Mutating a minibinder against CymR

The target is CymR, a helix-turn-helix transcriptional regulator from an unclassified Verrucomicrobiota bacterium, possibly represented here by a single domain.

Target sequence: MKISTKGHYGLLSLIDVALNQADGPVTLNDIALRQSLSVKYLWQVLNPLKASGFLKTTRGAKGGYVLARQPENITMLDVLTTLEGPISILKCVTQEESCPRVRSCVGRTVWANVNQTIEKVLADTTLAKLLYQQTPTGSGKTTGACQ

Starting 68-residue binder: DNYFKKFSTKELEEILEELYEIAQDLKDLLAKAAKSGDKKAERQIQEQLEDVFDMRNEVIEVLRERNQ

Computed backbone of the complex, before any changes:
């Protein structure tokens, strides 16, 4: 498994919307400026999140993004699966046909258990939990420059 | 490789409307940054406008190819 920059910035964008939507819908331009991201890249990250029902938009001069689900109903597993596809640390864990030894391999059992553990941790980690770990004044700055 | 080829023609037309609104918002922000003399903000906003125009050109390219 490899969590790409797309998954990382997708999460940061959801946090940004959650923290700022109390003052009205959050524009793509404001997120891009706060996170030091190009509008093109950010749009490509946010579009799948909107299509999958994590975000919704409003139109007009005061338009922008808001969360389409409560933060306690948004898990990191759902976000990452939407942006990156299924969690798989090894091909033989999720694609039995990729390894001729898949049915008898003791090592595969270990990696399947690790993969399930990762999925459980991500499923148990909600946007609400991440928001409780941050103060409103620090969220935009601590998330905007990650490499 | 053009990211926008995966969208339908109707979706691309809706995307063009969205890009227009994004560009108008950036132009308003640019005017505010220019009035305040914030040169760093002006450069950042100008770069974002260039991105939006590049996206618009990519969408238009797909639409033109579909009309041939």
């Amino acid at each position: 498994m490899k969590i790409s920059t797309k998954g990382h910035y997708g999460l940061l964008s959801l946090i940004d919307v959650a923290l700022n939507q109390a003052d009205g819908p959050v524009t793509l331009n404001d997120i891009a400026l706060r996170q030091s991201l190009s509008v093109k890249y950010l749009w490509q990250v946010l579009n799948p999140l909107k299509a999958s029902g994590f975000l919704k938009t409003t139109r007009g001069a005061k338009g922008g993004y808001v969360l389409a689900r409560q933060p306690e109903n948004i898990t990191m597993l759902d976000v990452l699966t939407t942006l990156e596809g299924p969690i798989s640390i090894l091909k033989c864990v999720t694609q039995e046909e990729s390894c001729p030894r898949v049915r008898s391999c003791v090592g595969r059992t270990v990696w399947a258990n690790v993969n399930q553990t990762i999925e459980k941790v991500l499923a148990d980690t909600t946007l609400a939990k991440l928001l409780y770990q941050q103060t409103p004044t620090g969220s935009g700055k601590t998330t905007g420059a990650c490499q | 490789d053009n990211y926008f080829k995966k969208f339908s023609t109707k979706e691309l037309e809706e995307i063009l409307e969205e890009l227009y609104e994004i560009a108008q918002d950036l132009k308003d922000l640019l005017a505010k940054a220019a009035k305040s003399g914030d040169k760093k903000a002006e450069r950042q906003i100008q770069e974002q406008l260039e991105d939006v125009f590049d996206m618009r050109n990519e969408v238009i390219e797909v639409l033109r190819e579909r009309n041939q």

The site on the target includes helical residues such as Leu28, Asn29, Leu33, Val39, Lys40 and Trp43, along with loop residues Leu37, Ser38 and Arg59. The binder meets it with two helices and an N-terminal loop. All structures and binding effects here are predicted by computation, not measured. Each variant is compared with the baseline, the best design so far, initially the starting binder.

1. Problem: What does F4V+D25T do in the binder's loop and first helix? Solution: The variant ranks far lower. In the baseline, Phe4 packs against target Trp43, and Asp25 grazes target Asn29. The variant has no reliable pose to inspect. Losing an aromatic ring beside Trp43 may matter, but the two mutations cannot be judged separately.

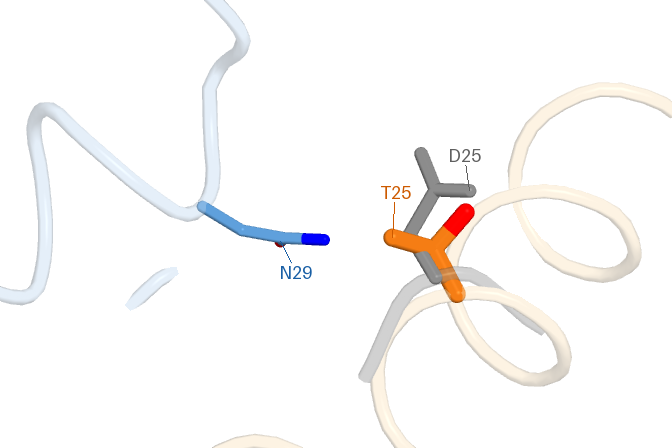
D25T near target Asn29, overlaid on the baseline pose, with the old side chain gray, the new one orange and target residues blue. Here and below, any dashes link polar atoms that lie close in one sampled model; the description keeps to bonds found in a majority of the models.

2. Problem: How does F7W+L26D, also in the loop and first helix, fare? Solution: It is predicted to weaken binding greatly. Binder Phe7 rests on target Trp43 and Leu26 on target Asn29, whereas the variant finds no convincing placement. A bulkier ring could crowd the first contact, or a charge could spoil the second.

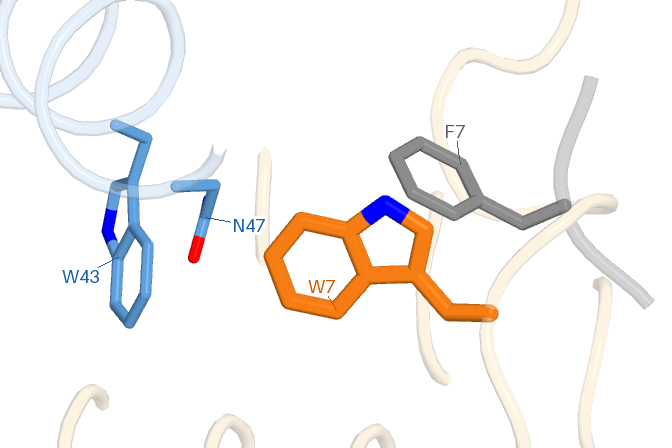
F7W with target Trp43 and Asn47.

3. Problem: What follows from I15K+D51M, one mutation in each helix? Solution: The pair is predicted to be strongly deleterious. Binder Ile15 lies against target Trp43 and Asp51 against target Lys40; the new contacts are uncertain. Lysine may suit that hydrophobic spot poorly, although methionine's length could also be responsible.

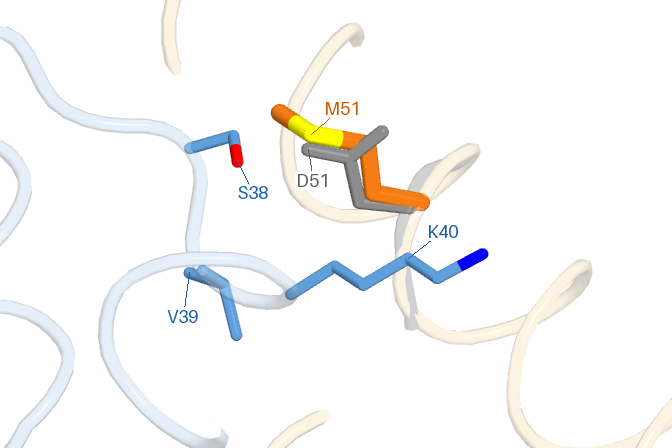
D51M overlaid on the baseline pose, with target Ser38, Val39 and Lys40.

4. Problem: What is the effect of E18D+I22L in the first helix? Solution: This variant ranks much lower. Binder Glu18 packs against and hydrogen-bonds to target Trp43, while Ile22 touches target Leu28 and forms a backbone hydrogen bond with target Asn29. No dependable pose remains, suggesting that shorter reach, altered branching or both disturb the fit.

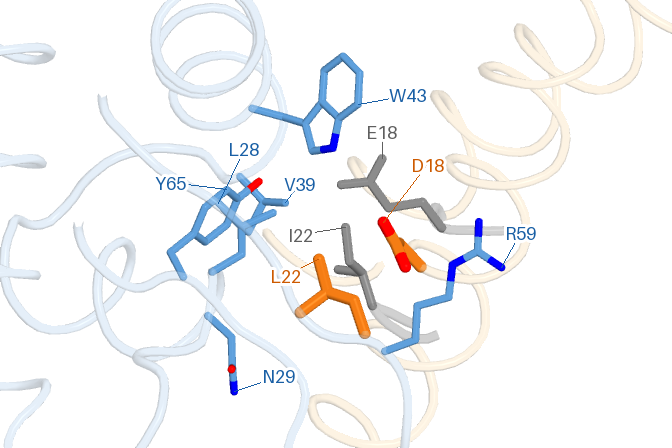
E18D+I22L among target Leu28, Asn29, Val39 and Trp43.

5. Problem: How does E18I+Q44Y, spanning both helices, compare? Solution: It is predicted to be very harmful. Isoleucine cannot reproduce Glu18's side-chain hydrogen bond to target Trp43, and tyrosine adds bulk where binder Gln44 only brushes target Leu33. Without a trustworthy pose, either remains a possible cause.

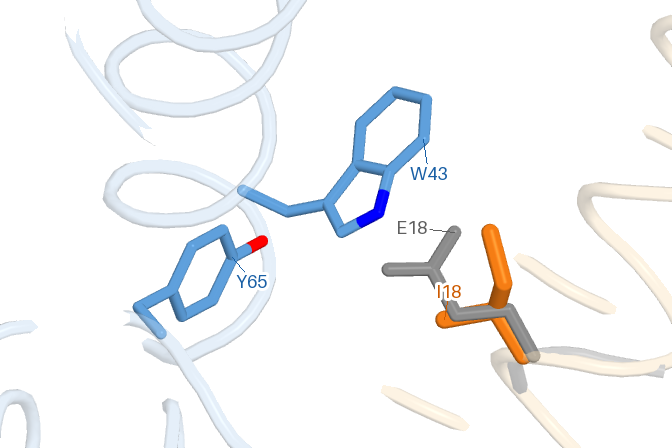
E18I overlaid on the baseline pose, with target Trp43 and Tyr65.

6. Problem: What does D51S do in the second helix? Solution: It is predicted to strengthen binding. Where binder Asp51 packs against target Lys40, Ser51 hydrogen-bonds to that residue's backbone. Binder Asp25 also gains a hydrogen bond to target Asn29. A small hydroxyl-bearing side chain seems to fit the backbone here better than a carboxylate. D51S enters the baseline.

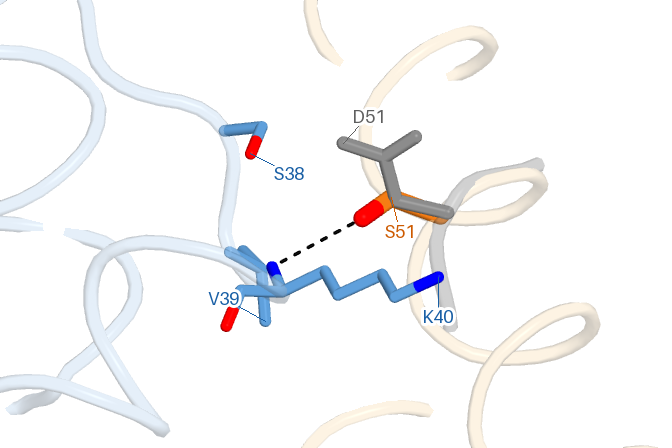
D51S beside target Ser38, Val39 and Lys40.

7. Problem: What happens with I22L alone? Solution: The variant ranks far below the baseline. Binder Ile22 sits against target Leu28 and Asn29, but the leucine version cannot be placed with confidence. Since these side chains are isomers, shape probably matters more than hydrophobicity alone. This mutation could account for variant 4, leaving E18D unjudged.

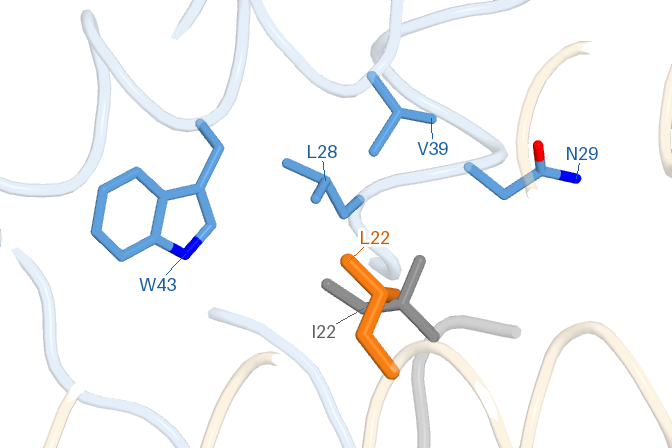
I22L with target Leu28, Asn29, Val39 and Trp43.

8. Problem: How does the loop respond to Y3W? Solution: The mutation is predicted to be highly deleterious. Binder Tyr3 packs against target Trp43 and Gln44, and tryptophan leaves the pose unresolved. The larger ring system may not fit, or the loop may need tyrosine's hydroxyl.

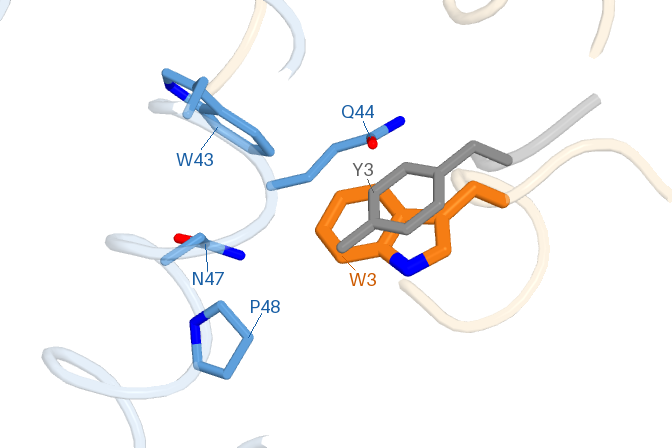
Y3W near target Trp43, Gln44, Asn47 and Pro48.

9. Problem: What does F7M do in the same loop? Solution: It is predicted to weaken binding sharply. Flexible methionine replaces the ring that meets target Trp43, and no credible pose emerges. With variant 2 also ranking far lower, phenylalanine's particular size and flatness may be what this position needs.

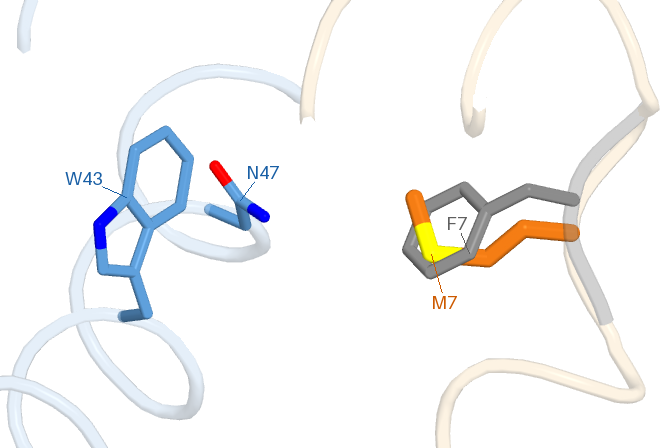
F7M with target Trp43 and Asn47.

10. Problem: Where does Y3H+Q48K, in the loop and second helix, rank? Solution: It ranks much lower. Binder Gln48 hydrogen-bonds to the backbone of target Leu37 and Val39 and packs against Ser38 and Val39; the variant's placement is unclear. Glutamine both donates and accepts hydrogen bonds, whereas charged lysine only donates. That is a plausible cause, but so is replacing Tyr3 again.

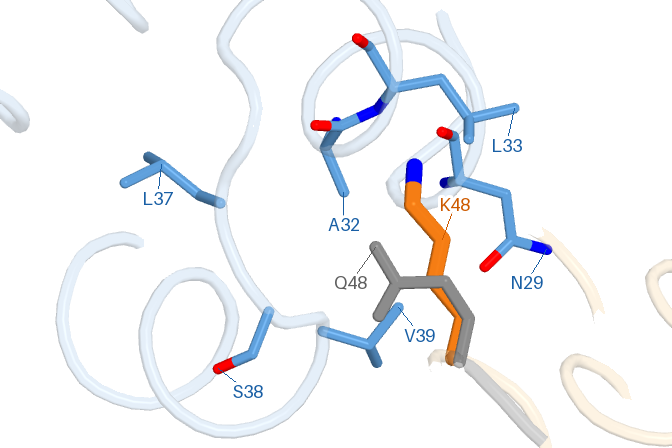
Q48K overlaid on the baseline pose, with target Leu37, Ser38 and Val39.

11. Problem: What comes of D25G in the first helix? Solution: It is predicted to be beneficial. Binder Asp25 hydrogen-bonds to target Asn29, while Gly25 hardly reaches it. The contacts do not explain the gain, especially as glycine usually destabilizes helices; removing a partly buried charge is one possibility. D25G joins D51S in the baseline.

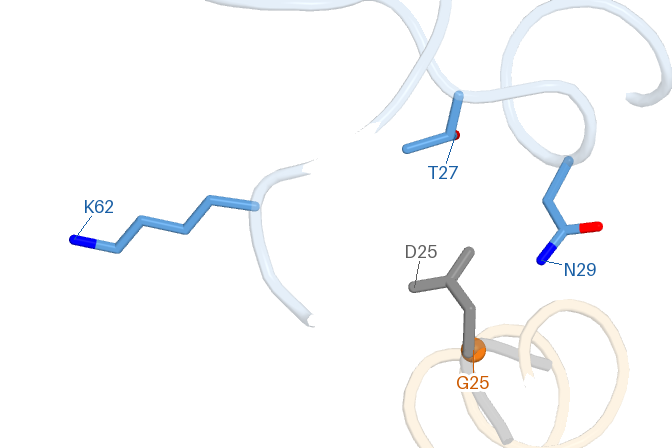
D25G with target Thr27, Asn29 and Lys62.

12. Problem: What does Q44R+V52A do in the second helix? Solution: The variant ranks higher. Binder Arg44 hydrogen-bonds to the backbone of target Leu33, which glutamine only skims. Ala52 makes less contact with target Val39 than valine does, but binder Ile22 now packs against both target Leu28 and Val39, and Ser51 gains a hydrogen bond to the Val39 backbone. Arginine's reach and alanine's smallness may each help, though neither is tested alone. Both mutations are carried forward.

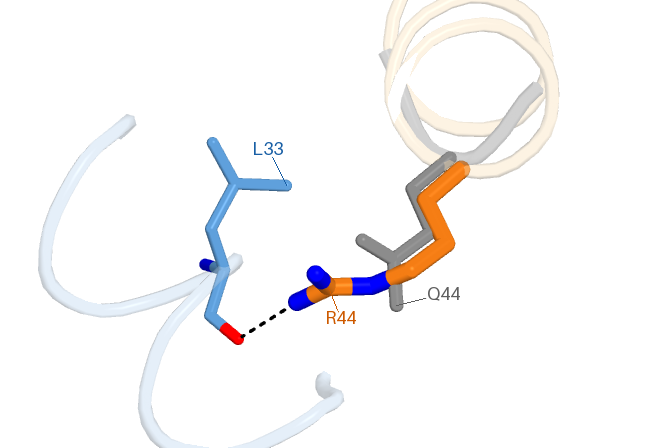
Q44R beside target Leu33.

13. Problem: How does E21D in the first helix compare? Solution: It is predicted to be neutral. Binder Glu21 packs against target Arg59 and forms a salt bridge with it. The shorter Asp21 keeps only the bridge, so the packing appears dispensable. The baseline retains glutamate.

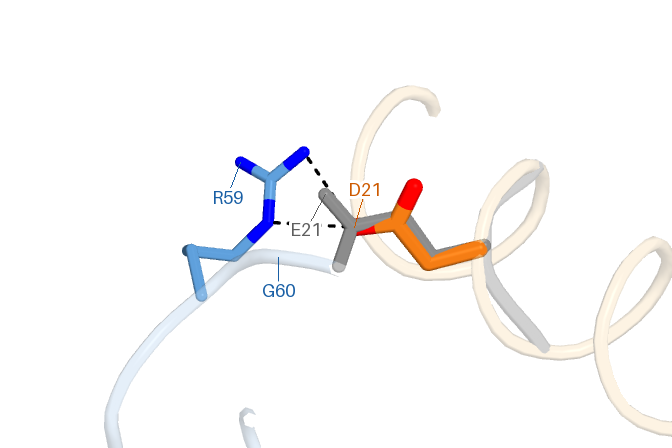
E21D with target Arg59 and Gly60.

14. Problem: What is the outcome of E14W+A52Q, one mutation per helix? Solution: The pair is predicted to be severely harmful. Binder Glu14 and Ala52 make only glancing contact with target Arg59 and Val39, respectively, and the variant has no reliable pose. Glutamine may crowd Val39, or tryptophan may disturb the region near Arg59.

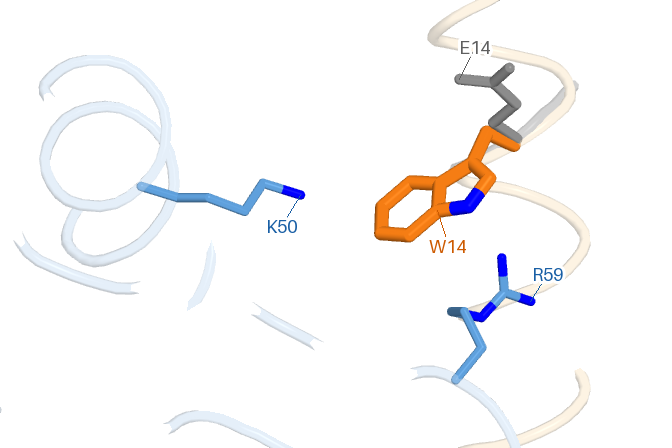
E14W overlaid on the baseline pose, with target Lys50 and Arg59.

15. Problem: What does E21D+L29M do in the first helix? Solution: It ranks about level with the baseline. Binder Leu29 lightly touches target Asn29, Asp30 and Leu33, whereas Met29 packs against Leu33. Asp21 this time loses steady contact with the target, including Arg59. The effects may cancel, or both may be small. Neither mutation is kept.

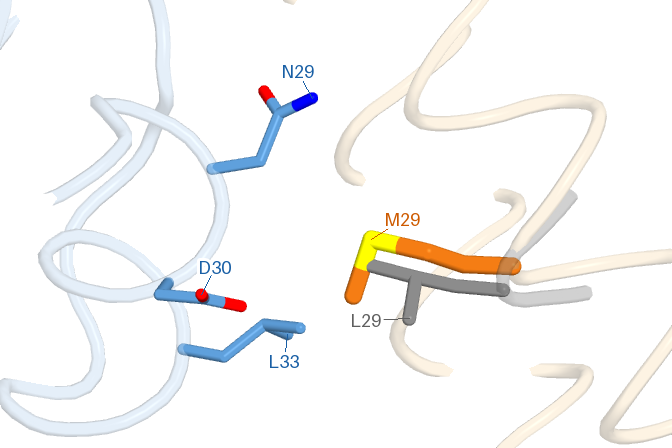
L29M near target Asn29, Asp30 and Leu33.

16. Problem: How does D28E, in the same helix, fare? Solution: It is predicted to be harmless, with no real gain. Neither binder Asp28 nor Glu28 holds a lasting contact with the target, which likely explains the indifference. The baseline stands.

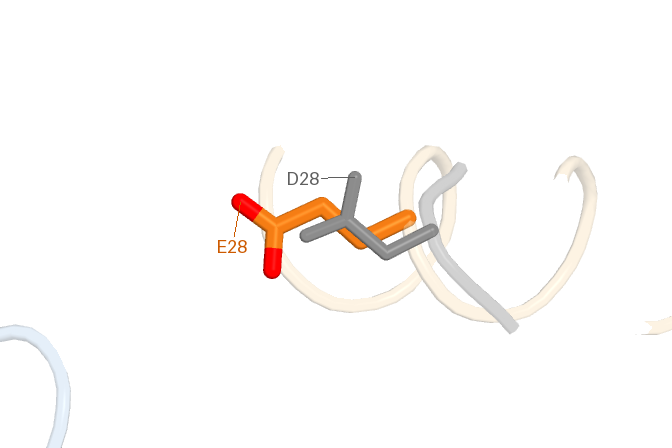
D28E, with no target residue close enough to be drawn.

The best design is variant 12, carrying D25G+Q44R+D51S+V52A. It ranks far above the start, and its interface is predicted with confidence.

Final sequence: DNYFKKFSTKELEEILEELYEIAQGLKDLLAKAAKSGDKKAERRIQEQLESAFDMRNEVIEVLRERNQ

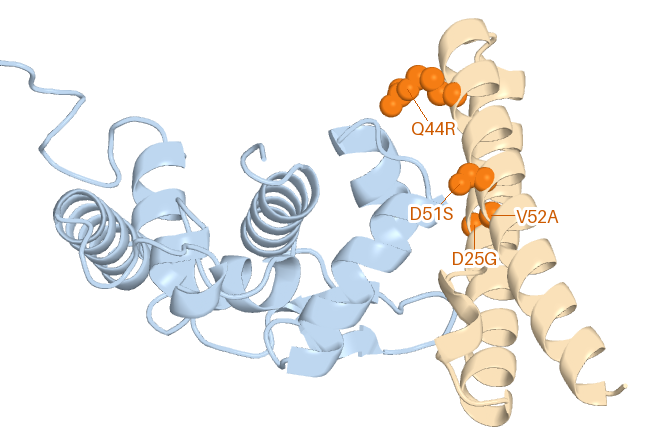
The final complex, with the target pale blue, the binder pale orange and the mutated side chains as orange spheres.

The predictions favor a binder that surrounds target Trp43 with aromatic Phe4 and Phe7, hydrophobic Ile15 and Met55, and hydrogen-bonding Glu18, with Tyr3 alongside on target Gln44. They favor β-branched Ile22 against target Leu28 and Val39, Leu26 against target Asn29, and Ile45 against target Leu33.

Along the second helix, the preferred side chains hydrogen-bond to the target backbone: Arg44 to Leu33, Gln48 to Leu37 and Val39, and Ser51 to Val39 and Lys40. Small residues suit binder positions 25 and 51, and probably 52. Binder Glu58 and Glu21 pair with target Lys40 and Arg59, although position 21 tolerates aspartate.

The clearest mutations to avoid are Y3W, F7M and I22L, each predicted to be very harmful alone. Added bulk or charge at the other packed positions also looks risky, but that evidence comes only from paired mutations.